# Designing an antibody against hemerythrin

The target is hemerythrin from Paenibacillus: MSMPCKSQANSEIAPEAELPKLLDRLKQDHAELLQVLMDLENQASQTEREADKNHAMVSLLHLRLWTLGFKEELNRHSEWEERELFPLLNICCQGHNTLSATPTLCDLEKDHELAMNYMDTFLRAVHALKSDSEAMPMKQAASYLTYACRILIKHLEQEEKLIYPLTEQVSTDTSYFSYD

The starting antibody Fv, with heavy (HC) and light (LC) chains each numbered sequentially, is: VH: QVQLVQSGAEVKKPGASVKVSCKASGYYITAYDIHWVRQAPGQGLEWMGTINPKDGKPNYAQKFQGRVSMTRDTSTSTVYMELSSLRYEDTAVYYCARDNMPALIRDVLGAPGYILYWGQGTLVTVSS VL: QSVLTQPASVSGSPGQSITISCTGTSSDVGGDGAISWYQQHPGKAPKLMIYEDSFRPSGVSSRFSGSKSGNTASLTISGLQAEDEADYYCFSEISGGTFVFGGGTKLTVL

Predicted starting complex, target first:
């Protein structure tokens, strides 16, 4: 997830008149993403404890498919945030945001990058498994996904808490937004 | 903890309608589809349809097309199944059940759903 | 209405293994779809035993296993116990977001 770092007027962007609708979408998207992450985390943790190697392998292949689908939807959500939401909130990791939360948002973006790296590591680990692989590589593969899910759950839960104060500042001072 | 709590038993006359509710808790209702399944006394399970709670779009079994309506109210986390023009053979226990394939990634995976969480069942009796 | 064929009944003695079949077509059981299996005791809601052909949910005994070959899915119960006596249903998507249960199999433990 990349945040814009330029102070830019948003008067030409149609979505700026719809800030309350964008915040509703953020909340709904995060709720749905969190639900899938909790389910993925549970399944990955169960796979770490699976004693039957054949069942563990089937579980990992299933989790690989779910992770690929989830990554696609997470990327779509992040791109929407970067194109539509963050510019209206004037969010920047090192920019001209008047709130002292800028370093905290950059820290959350690092957490997102770390979690994606763990998901990619999980995918590579599963790709490297063979029918005669030992149990420890399977357990290790599952642990990468477990960790990625835990990082992302925390990230999404905290992101809304950091964004809310920015919406209060923007909504009180701008004539470019239209509220319903 | 996921729960599906259904409305209570009903007695209806032939030709009437019944509307069964199913209140979901412990998860965000728009994340998963809801199945409706019935079971007549001494008979097997019969799939009636699904509803996607996000957009309210249902899919009905052909047998019930024209008599069944599945709806939802996301603000109360509740889905509904209404069966009209009731007949004696509609006497059954009606279940709501949550599909465990996330709606978010269903189209990407192309995998069919399966049911993990069931409501307690609602007995509908059609008698004169 | 069921397009999934199950035997009406099967029986076994405690400690034995039994297998329940679910036969469909290449467009449901044999296709890209996946089979799930449900156990139902009298008066209770069904319980998921196997999903995605062979995957066991948390809390289901490893005595239960699933497999699929061609157009036939199989549920196998090893080390049969008295509490395994129940009705068993397979479940599959058949087309365009529609689903079907098999006719059900009554398992009797002798």
């Amino acid at each position: 997830m990349s945040m814009p770092c330029k102070s830019q007027a948003n008067s030409e962007i149609a979505p700026e008149a719809e800030l309350p609708k964008l915040l509703d979408r953020l909340k709904q998207d995060h709720a749905e993403l969190l639900q899938v992450l909790m389910d993925l985390e549970n399944q990955a943790s169960q796979t770490e404890r699976e004693a039957d190697k054949n069942h563990a392998m089937v579980s990992l292949l299933h989790l690989r498919l779910w992770t690929l689908g989830f990554k696609e939807e997470l990327n779509r959500h992040s791109e929407w945030e970067e194109r539509e939401l963050f510019p209206l909130l004037n969010i920047c990791c090192q920019g001209h945001n008047t709130l002292s939360a800028t370093p905290t948002l950059c820290d959350l973006e690092k957490d997102h990058e770390l979690a994606m790296n763990y998901m990619d590591t999980f995918l590579r680990a599963v790709h490297a498994l063979k029918s005669d692989s030992e149990a420890m590589p399977m357990k290790q593969a599952a642990s990468y996904l477990t960790y990625a899910c835990r990082i992302l759950i925390k990230h999404l839960e905290q992101e809304e808490k950091l964004i809310y104060p920015l919406t209060e500042q923007v909504s009180t001072d701008t004539s470019y937004f239209s509220y319903d | 903890q996921v729960q599906l709590v259904q409305s209570g038993a009903e007695v209806k006359k032939p030709g009437a309608s019944v509307k069964v509710s199913c209140k979901a808790s412990g998860y965000y209702i728009t994340a998963y589809d809801i199945h409706w399944v019935r079971q007549a006394p001494g008979q097997g399970l019969e799939w009636m349809g699904t509803i996607n709670p996000k957009d309210g779009k249902p899919n009905y079994a052909q047998k019930f097309q024209g008599r069944v309506s599945m709806t939802r109210d996301t603000s109360t986390s509740t889905v509904y199944m209404e069966l009209s023009s009731l007949r004696y053979e509609d006497t059954a226990v009606y279940y709501c059940a949550r599909d465990n394939m996330p709606a978010l990634i269903r189209d990407v995976l192309g995998a069919p759903g399966y049911i993990l969480y069931w409501g307690q069942g609602t007995l509908v009796t059609v008698s004169s | 209405q069921s397009v999934l064929t199950q035997p009406a009944s099967v029986s076994g003695s405690p400690g034995q293994s039994i297998t329940i079949s679910c036969t469909g077509t290449s467009s449901d059981v044999g296709g890209d779809g996946a089979i799930s299996w449900y156990q139902q005791h009298p008066g209770k809601a069904p319980k998921l035993m196997i999903y995605e052909d062979s995957f066991r949910p948390s809390g289901v005994s490893s005595r239960f296993s699933g497999s699929k070959s061609g157009n036939t899915a199989s549920l196998t119960i090893s080390g049969l116990q008295a509490e395994d006596e129940a009705d068993y249903y397979c479940f599959s998507e058949i087309s365009g977001g529609t689903f079907v249960f098999g006719g059900g199999t009554k398992l009797t433990v002798l």

Every structure and every effect on binding here is a computed prediction, not a measurement.

## Trial 1

Problem: Where does the HC L104Y variant land in predicted binding relative to the starting design?

Solution: Far below it. HC Leu104, in CDR-H3, packs against the target's Glu32, Val36 and Glu73, whereas the tyrosine variant has no reliable pose. This spot may suit pure hydrocarbon and leave a buried hydroxyl unsatisfied.

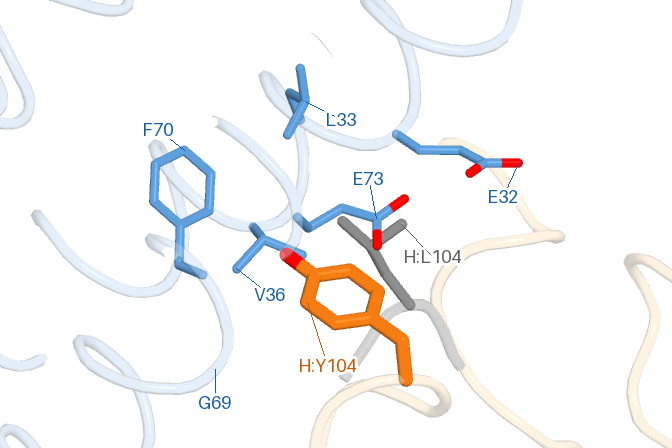
HC L104Y near target Glu32, Val36 and Glu73, with the old side chain gray, the new one orange and target residues blue. Here and below, any dashes link polar atoms that lie close in one sampled model; only those that persist from model to model count as bonds in the text.

## Trial 2

Problem: What is the expected binding outcome of HC M101F/Y114L with LC E52Y?

Solution: Probably diminished binding. HC Met101 rests against target Trp66, HC Tyr114 grazes it, and LC Glu52 grazes target His62. The variant cannot be placed with confidence, so the cause is unclear.

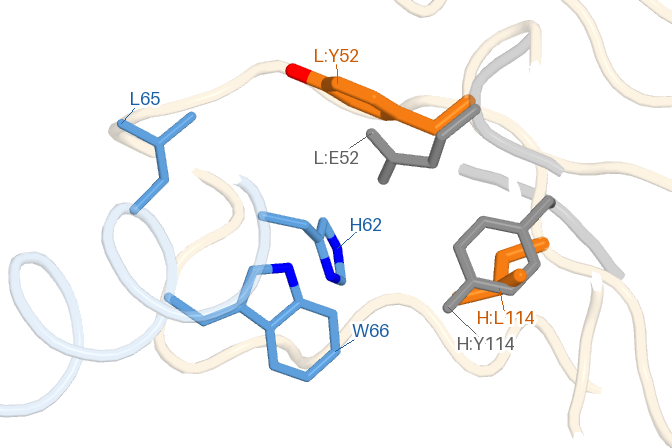
LC E52Y and HC Y114L laid onto the earlier pose, near target His62, Leu65 and Trp66.

## Trial 3

Problem: Could you tell me whether HC Y32N/L109W with LC S58Q improves predicted affinity?

Solution: No, predicted affinity drops. HC Tyr32 lies against target Gln35 and hydrogen-bonds to Asp39, HC Leu109 touches target Leu65, and LC Ser58 has no stable contact. The variant's pose is uncertain. Asparagine may be too short or tryptophan too bulky, but neither is tested alone.

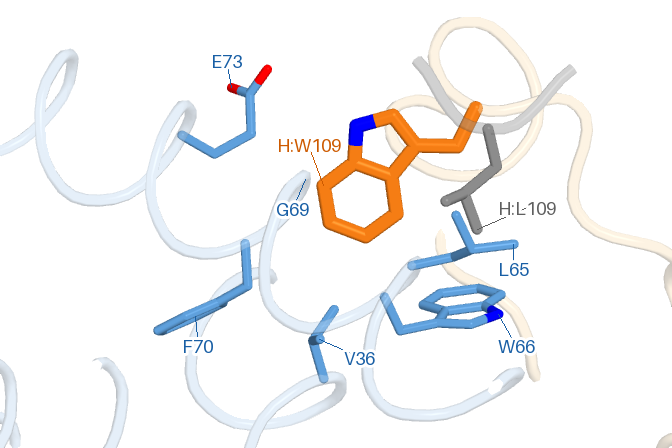
HC L109W near target Leu65, Trp66 and Gly69.

## Trial 4

Problem: Is the HC Y28L/Y32S, LC F55T variant predicted to bind less or more avidly than the working design?

Solution: Less avidly, in the model. HC Leu28 still touches target Ala31, but HC Ser32 loses the tyrosine's contacts with Gln35 and Asp39, and LC Thr55 only brushes target Val58, where phenylalanine packed. A new hydrogen bond from HC Thr30 to target Gln28 apparently cannot compensate.

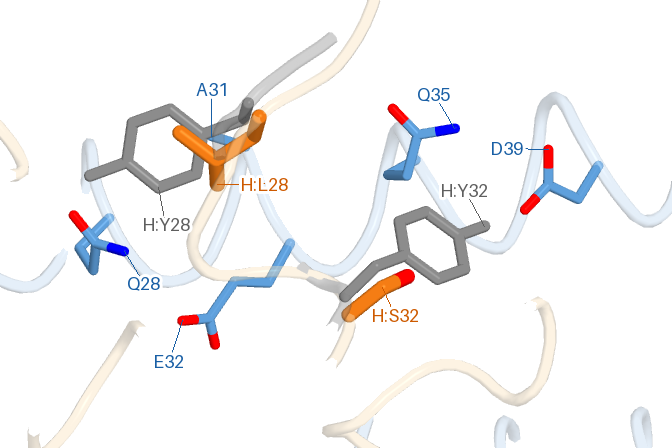
HC Y28L/Y32S near target Ala31, Gln35 and Asp39.

## Trial 5

Problem: Does HC P102V give better predicted affinity than the working design has?

Solution: No, predicted affinity is much poorer. HC Pro102 nestles against target Val36 and Trp66, and with valine no dependable pose emerges. Since valine is also nonpolar, proline's ring shape or its restraint on the CDR-H3 backbone probably matters.

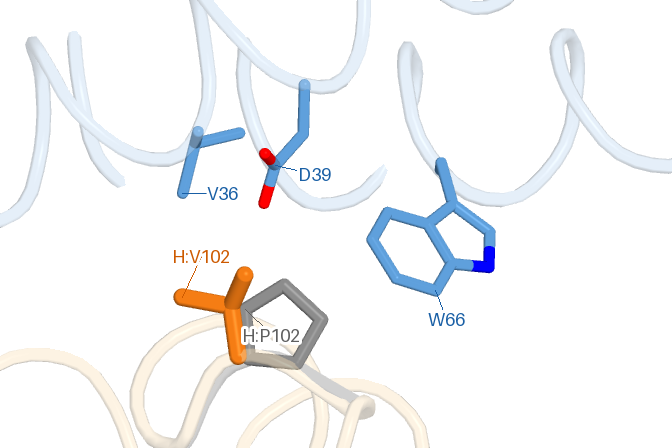
HC P102V near target Val36, Asp39 and Trp66.

## Trial 6

Problem: Where does the HC Y28F/L104H, LC R56S variant land relative to the working design?

Solution: Far below it in predicted binding. HC Tyr28 touches target Ala31, HC Leu104 sits against Glu32, Val36 and Glu73, and LC Arg56 skims target His55. The variant has no trustworthy pose. A polar ring at HC 104 echoes trial 1, though the other substitutions may contribute.

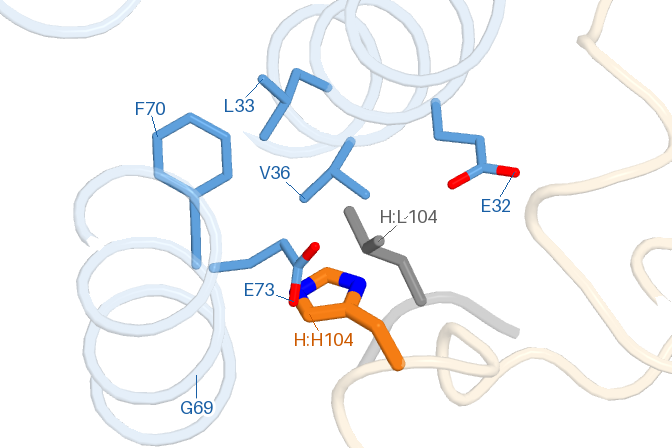
HC L104H near target Glu32, Val36 and Glu73.

## Trial 7

Problem: What is the expected binding outcome of HC I105L?

Solution: Probably improved binding. HC Ile105 contacts target Trp66 and Gly69; leucine keeps both and adds Val36 and Phe70. Branching farther from the backbone seems to fit this hydrophobic patch better. LC Ser58 also gains a hydrogen bond to target Gln46. This becomes the working design.

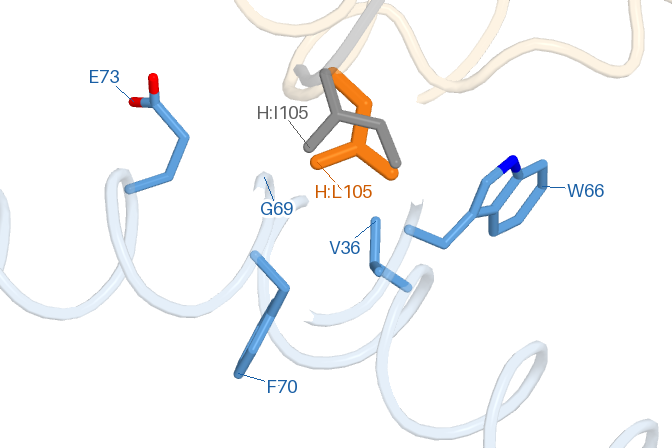
HC I105L near target Val36, Trp66, Gly69 and Phe70.

## Trial 8

Problem: Could you tell me whether HC L105D improves predicted affinity?

Solution: No, predicted affinity drops sharply. The leucine's contacts with target Val36, Trp66, Gly69 and Phe70 vanish, and the antibody adopts a different pose, with HC Asp105 hydrogen-bonded to target Tyr147. Burying a carboxylate in the original nonpolar patch is presumably too costly.

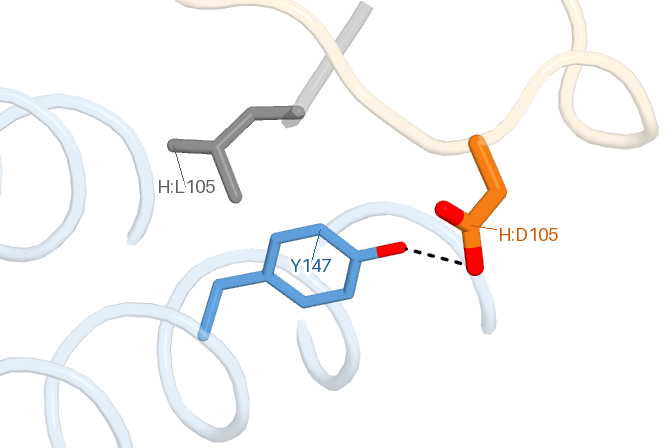
HC L105D near target Tyr147, with the old binder laid onto the new pose.

## Trial 9

Problem: Is the HC T30I variant predicted to bind less or more avidly than the working design?

Solution: More avidly, in the model. In CDR-H1, HC Thr30 scarcely reaches target Glu32, whereas isoleucine packs against Gln28, Ala31, Glu32 and Tyr176, probably helped by its larger nonpolar surface. HC Ser25 and Gly26 also engage the target's tail, with hydrogen bonds to Asp180 and Ser178 respectively. Although LC contacts with target His55 and Gln46 lapse, the substitution is kept.

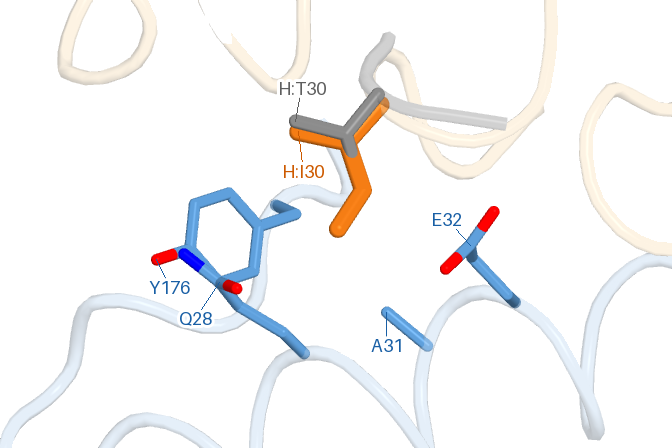
HC T30I near target Gln28, Ala31, Glu32 and Tyr176.

## Trial 10

Problem: Does HC I30T/N100H with LC I94E give better predicted affinity than the working design has?

Solution: No, predicted affinity is much poorer. Restoring HC Thr30 leaves only glancing contact with target Gln28 and Glu32, and the tail contacts disappear. HC His100 packs against target Trp66, which asparagine only grazed, while LC 94 has no stable contact either way. The reversion plausibly explains part of the loss.

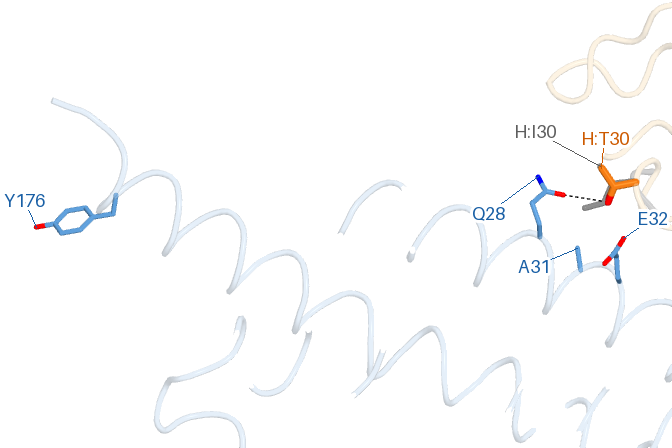
HC I30T near target Gln28, Ala31, Glu32 and Tyr176.

## Trial 11

Problem: Where does the HC I30G/L104I, LC F55Y variant land relative to the working design?

Solution: Below it in predicted binding. HC Gly30 hardly touches target Glu32, and the tail contacts go again. HC Ile104 keeps target Glu32, Val36 and Glu73 but loses Leu33, while LC Tyr55 preserves contact with target Val58 and His62. The missing side chain at HC 30 is a likely, though unisolated, cause.

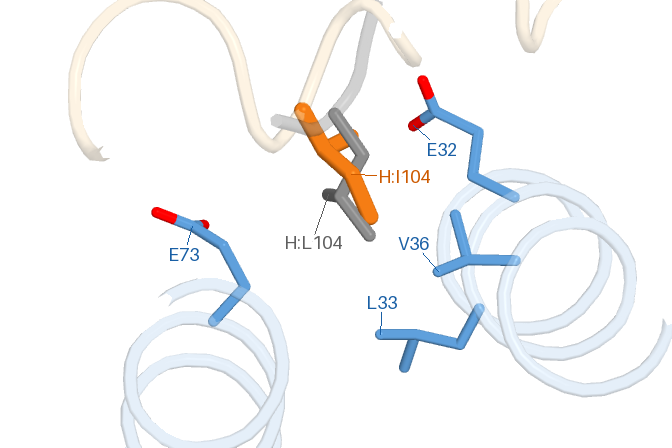
HC L104I near target Glu32, Leu33, Val36 and Glu73.

## Trial 12

Problem: What is the expected binding outcome of HC L105V/R106K/D107R?

Solution: Probably improved binding. HC Asp107 has no stable contact, but arginine forms salt bridges with target Glu32 and Glu73, complementing their negative charge. HC Val105 touches target Leu65 and Trp66, giving up Val36, Gly69 and Phe70. HC Lys106, like the arginine before it, makes no lasting contact.

The pose shifts and the tail contacts are lost, while HC Tyr27 meets target Gln35, HC Met101 meets Leu65, and HC Lys54 pairs with Asp29. All three substitutions are carried forward, their individual shares unresolved.

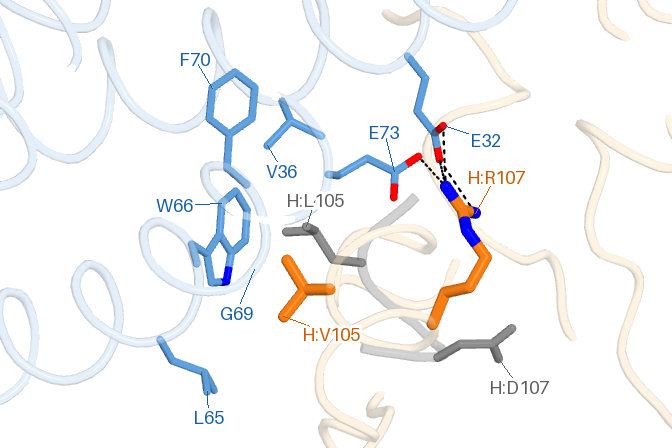
HC L105V/D107R near target Glu32, Leu65, Trp66 and Glu73.

## Trial 13

Problem: Could you tell me whether HC R107G improves predicted affinity?

Solution: No, predicted affinity drops. Glycine forfeits the salt bridges to target Glu32 and Glu73, and HC Ile30 loses touch with target Ala31. This single substitution supports a real role for the arginine, probably through charge, although glycine may also loosen the loop.

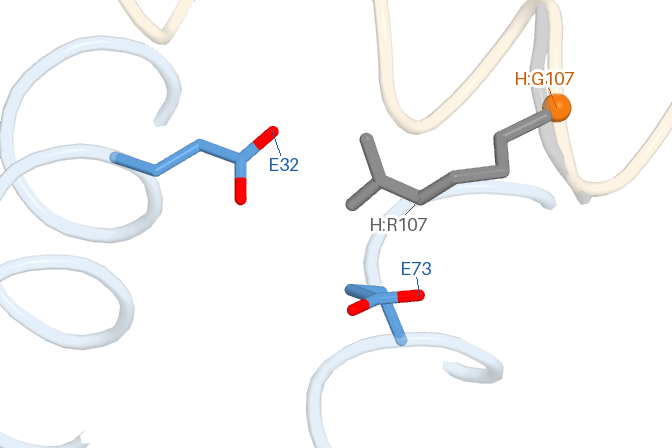
HC R107G near target Glu32 and Glu73.

## Trial 14

Problem: Is the HC K54R variant predicted to bind less or more avidly than the working design?

Solution: About equally avidly, in the model. In CDR-H2, both side chains form salt bridges with target Asp29 and Glu32. Arginine adds a hydrogen bond to Gln28 but approaches the target's positive Arg25, and these effects may cancel. Lysine stays.

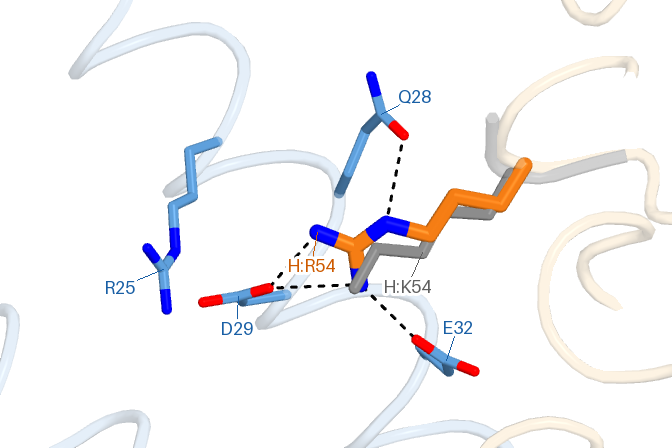
HC K54R near target Arg25, Gln28, Asp29 and Glu32.

## Trial 15

Problem: Does LC Y51F give better predicted affinity than the working design has?

Solution: No, predicted affinity is about equal. The framework residue LC Tyr51 brushes target His62; phenylalanine packs against it, and HC Tyr114 gains a hydrogen bond to the same histidine. The LC hydroxyl seems dispensable, but the substitution is not adopted.

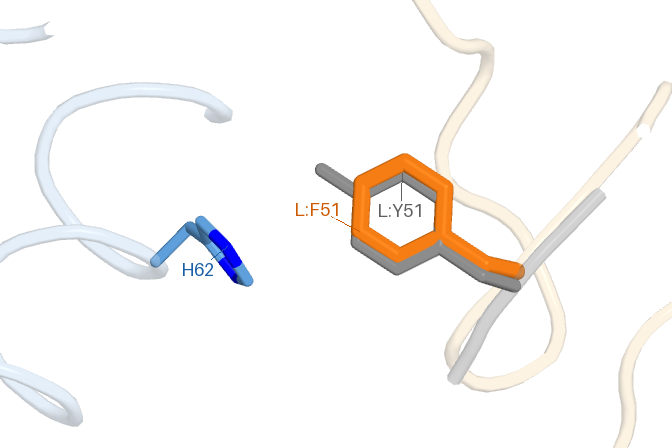
LC Y51F near target His62.

## Trial 16

Problem: Where does the HC L104F variant land relative to the working design?

Solution: On par in predicted binding. Phenylalanine keeps leucine's contacts with target Glu32, Val36, Phe70 and Glu73 and adds Leu33 and Gly69. However, HC Arg107 loses its bridge to Glu32 and nears target Arg76, perhaps offsetting the gain. Leucine stays. That a ring fits suggests polarity, more than size, troubled tyrosine in trial 1, although the design has since changed.

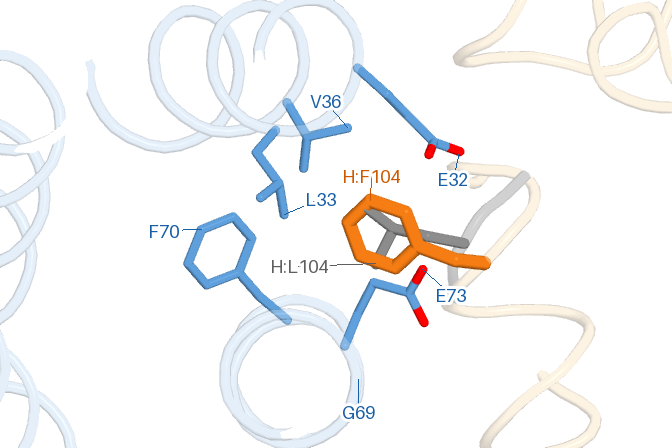
HC L104F near target Leu33, Val36, Gly69 and Phe70.

## Trial 17

Problem: What is the expected binding outcome of HC Y32H?

Solution: Probably unchanged binding. HC Tyr32 hydrogen-bonds to target Asp39, which histidine only just touches. Meanwhile HC Met101 gains contact with target Trp66, HC Leu104 with Gly69, and LC Tyr51 hydrogen-bonds to His62. The Asp39 bond therefore looks nonessential, or these gains replace it. Tyrosine stays.

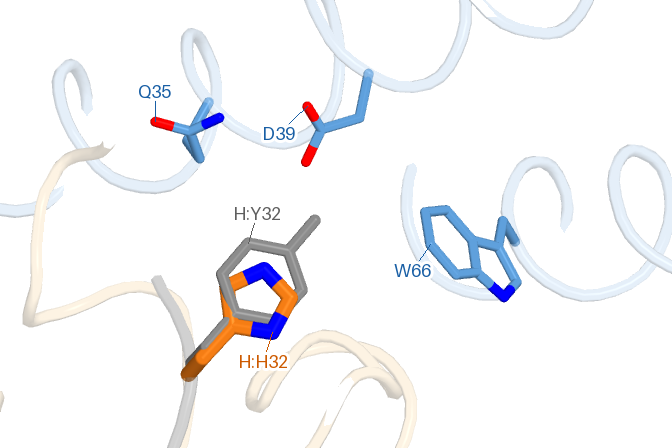
HC Y32H near target Gln35, Asp39 and Trp66.

## The resulting design

The best design is that of trial 12, which differs from the start by HC T30I/I105V/R106K/D107R. It is predicted to bind far better than the start, with a confidently modelled interface.

Its sequence is: VH: QVQLVQSGAEVKKPGASVKVSCKASGYYIIAYDIHWVRQAPGQGLEWMGTINPKDGKPNYAQKFQGRVSMTRDTSTSTVYMELSSLRYEDTAVYYCARDNMPALVKRVLGAPGYILYWGQGTLVTVSS VL: QSVLTQPASVSGSPGQSITISCTGTSSDVGGDGAISWYQQHPGKAPKLMIYEDSFRPSGVSSRFSGSKSGNTASLTISGLQAEDEADYYCFSEISGGTFVFGGGTKLTVL

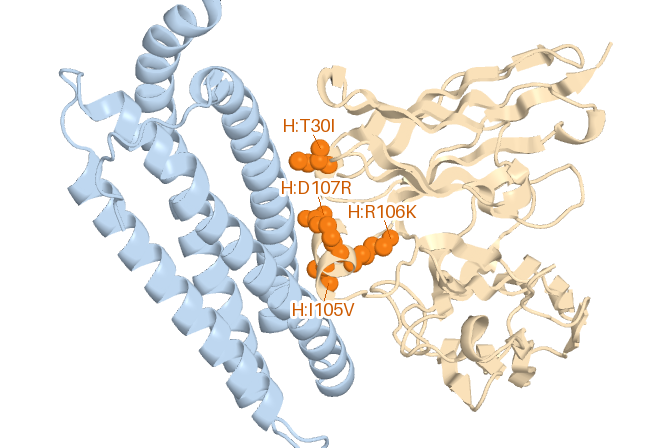
The whole final complex, with the target pale blue, the binder pale orange and side chains that differ from the start as orange spheres.

## What this target wants

The predictions favor a binder that combines nonpolar packing with positive charge on this helical surface. CDR-H3 covers the target's patch around Val36, Leu65, Trp66, Gly69 and Phe70, using proline at HC 102, leucine or phenylalanine at HC 104, and an aliphatic residue at HC 105: leucine or, alongside Lys106 and Arg107, valine. HC Met101, Val108 and Leu109 extend that contact.

The target's acidic residues favor arginine at HC 107, facing Glu32 and Glu73, and lysine or arginine at HC 54, facing Asp29 and Glu32. In CDR-H1, isoleucine at HC 30 suits target Gln28, Ala31 and Glu32, HC Tyr27 and Tyr28 lie against Gln35, and tyrosine or histidine serves at HC 32 near Asp39. The light chain contributes little beyond LC Phe55 against target Val58.

The predictions argue against polar rings at HC 104, aspartate at HC 105, valine in place of HC Pro102, and small side chains at HC 30 or 107. Extra contacts seem to bring little when they cost a salt bridge or put a positive charge beside the target's Arg25 or Arg76.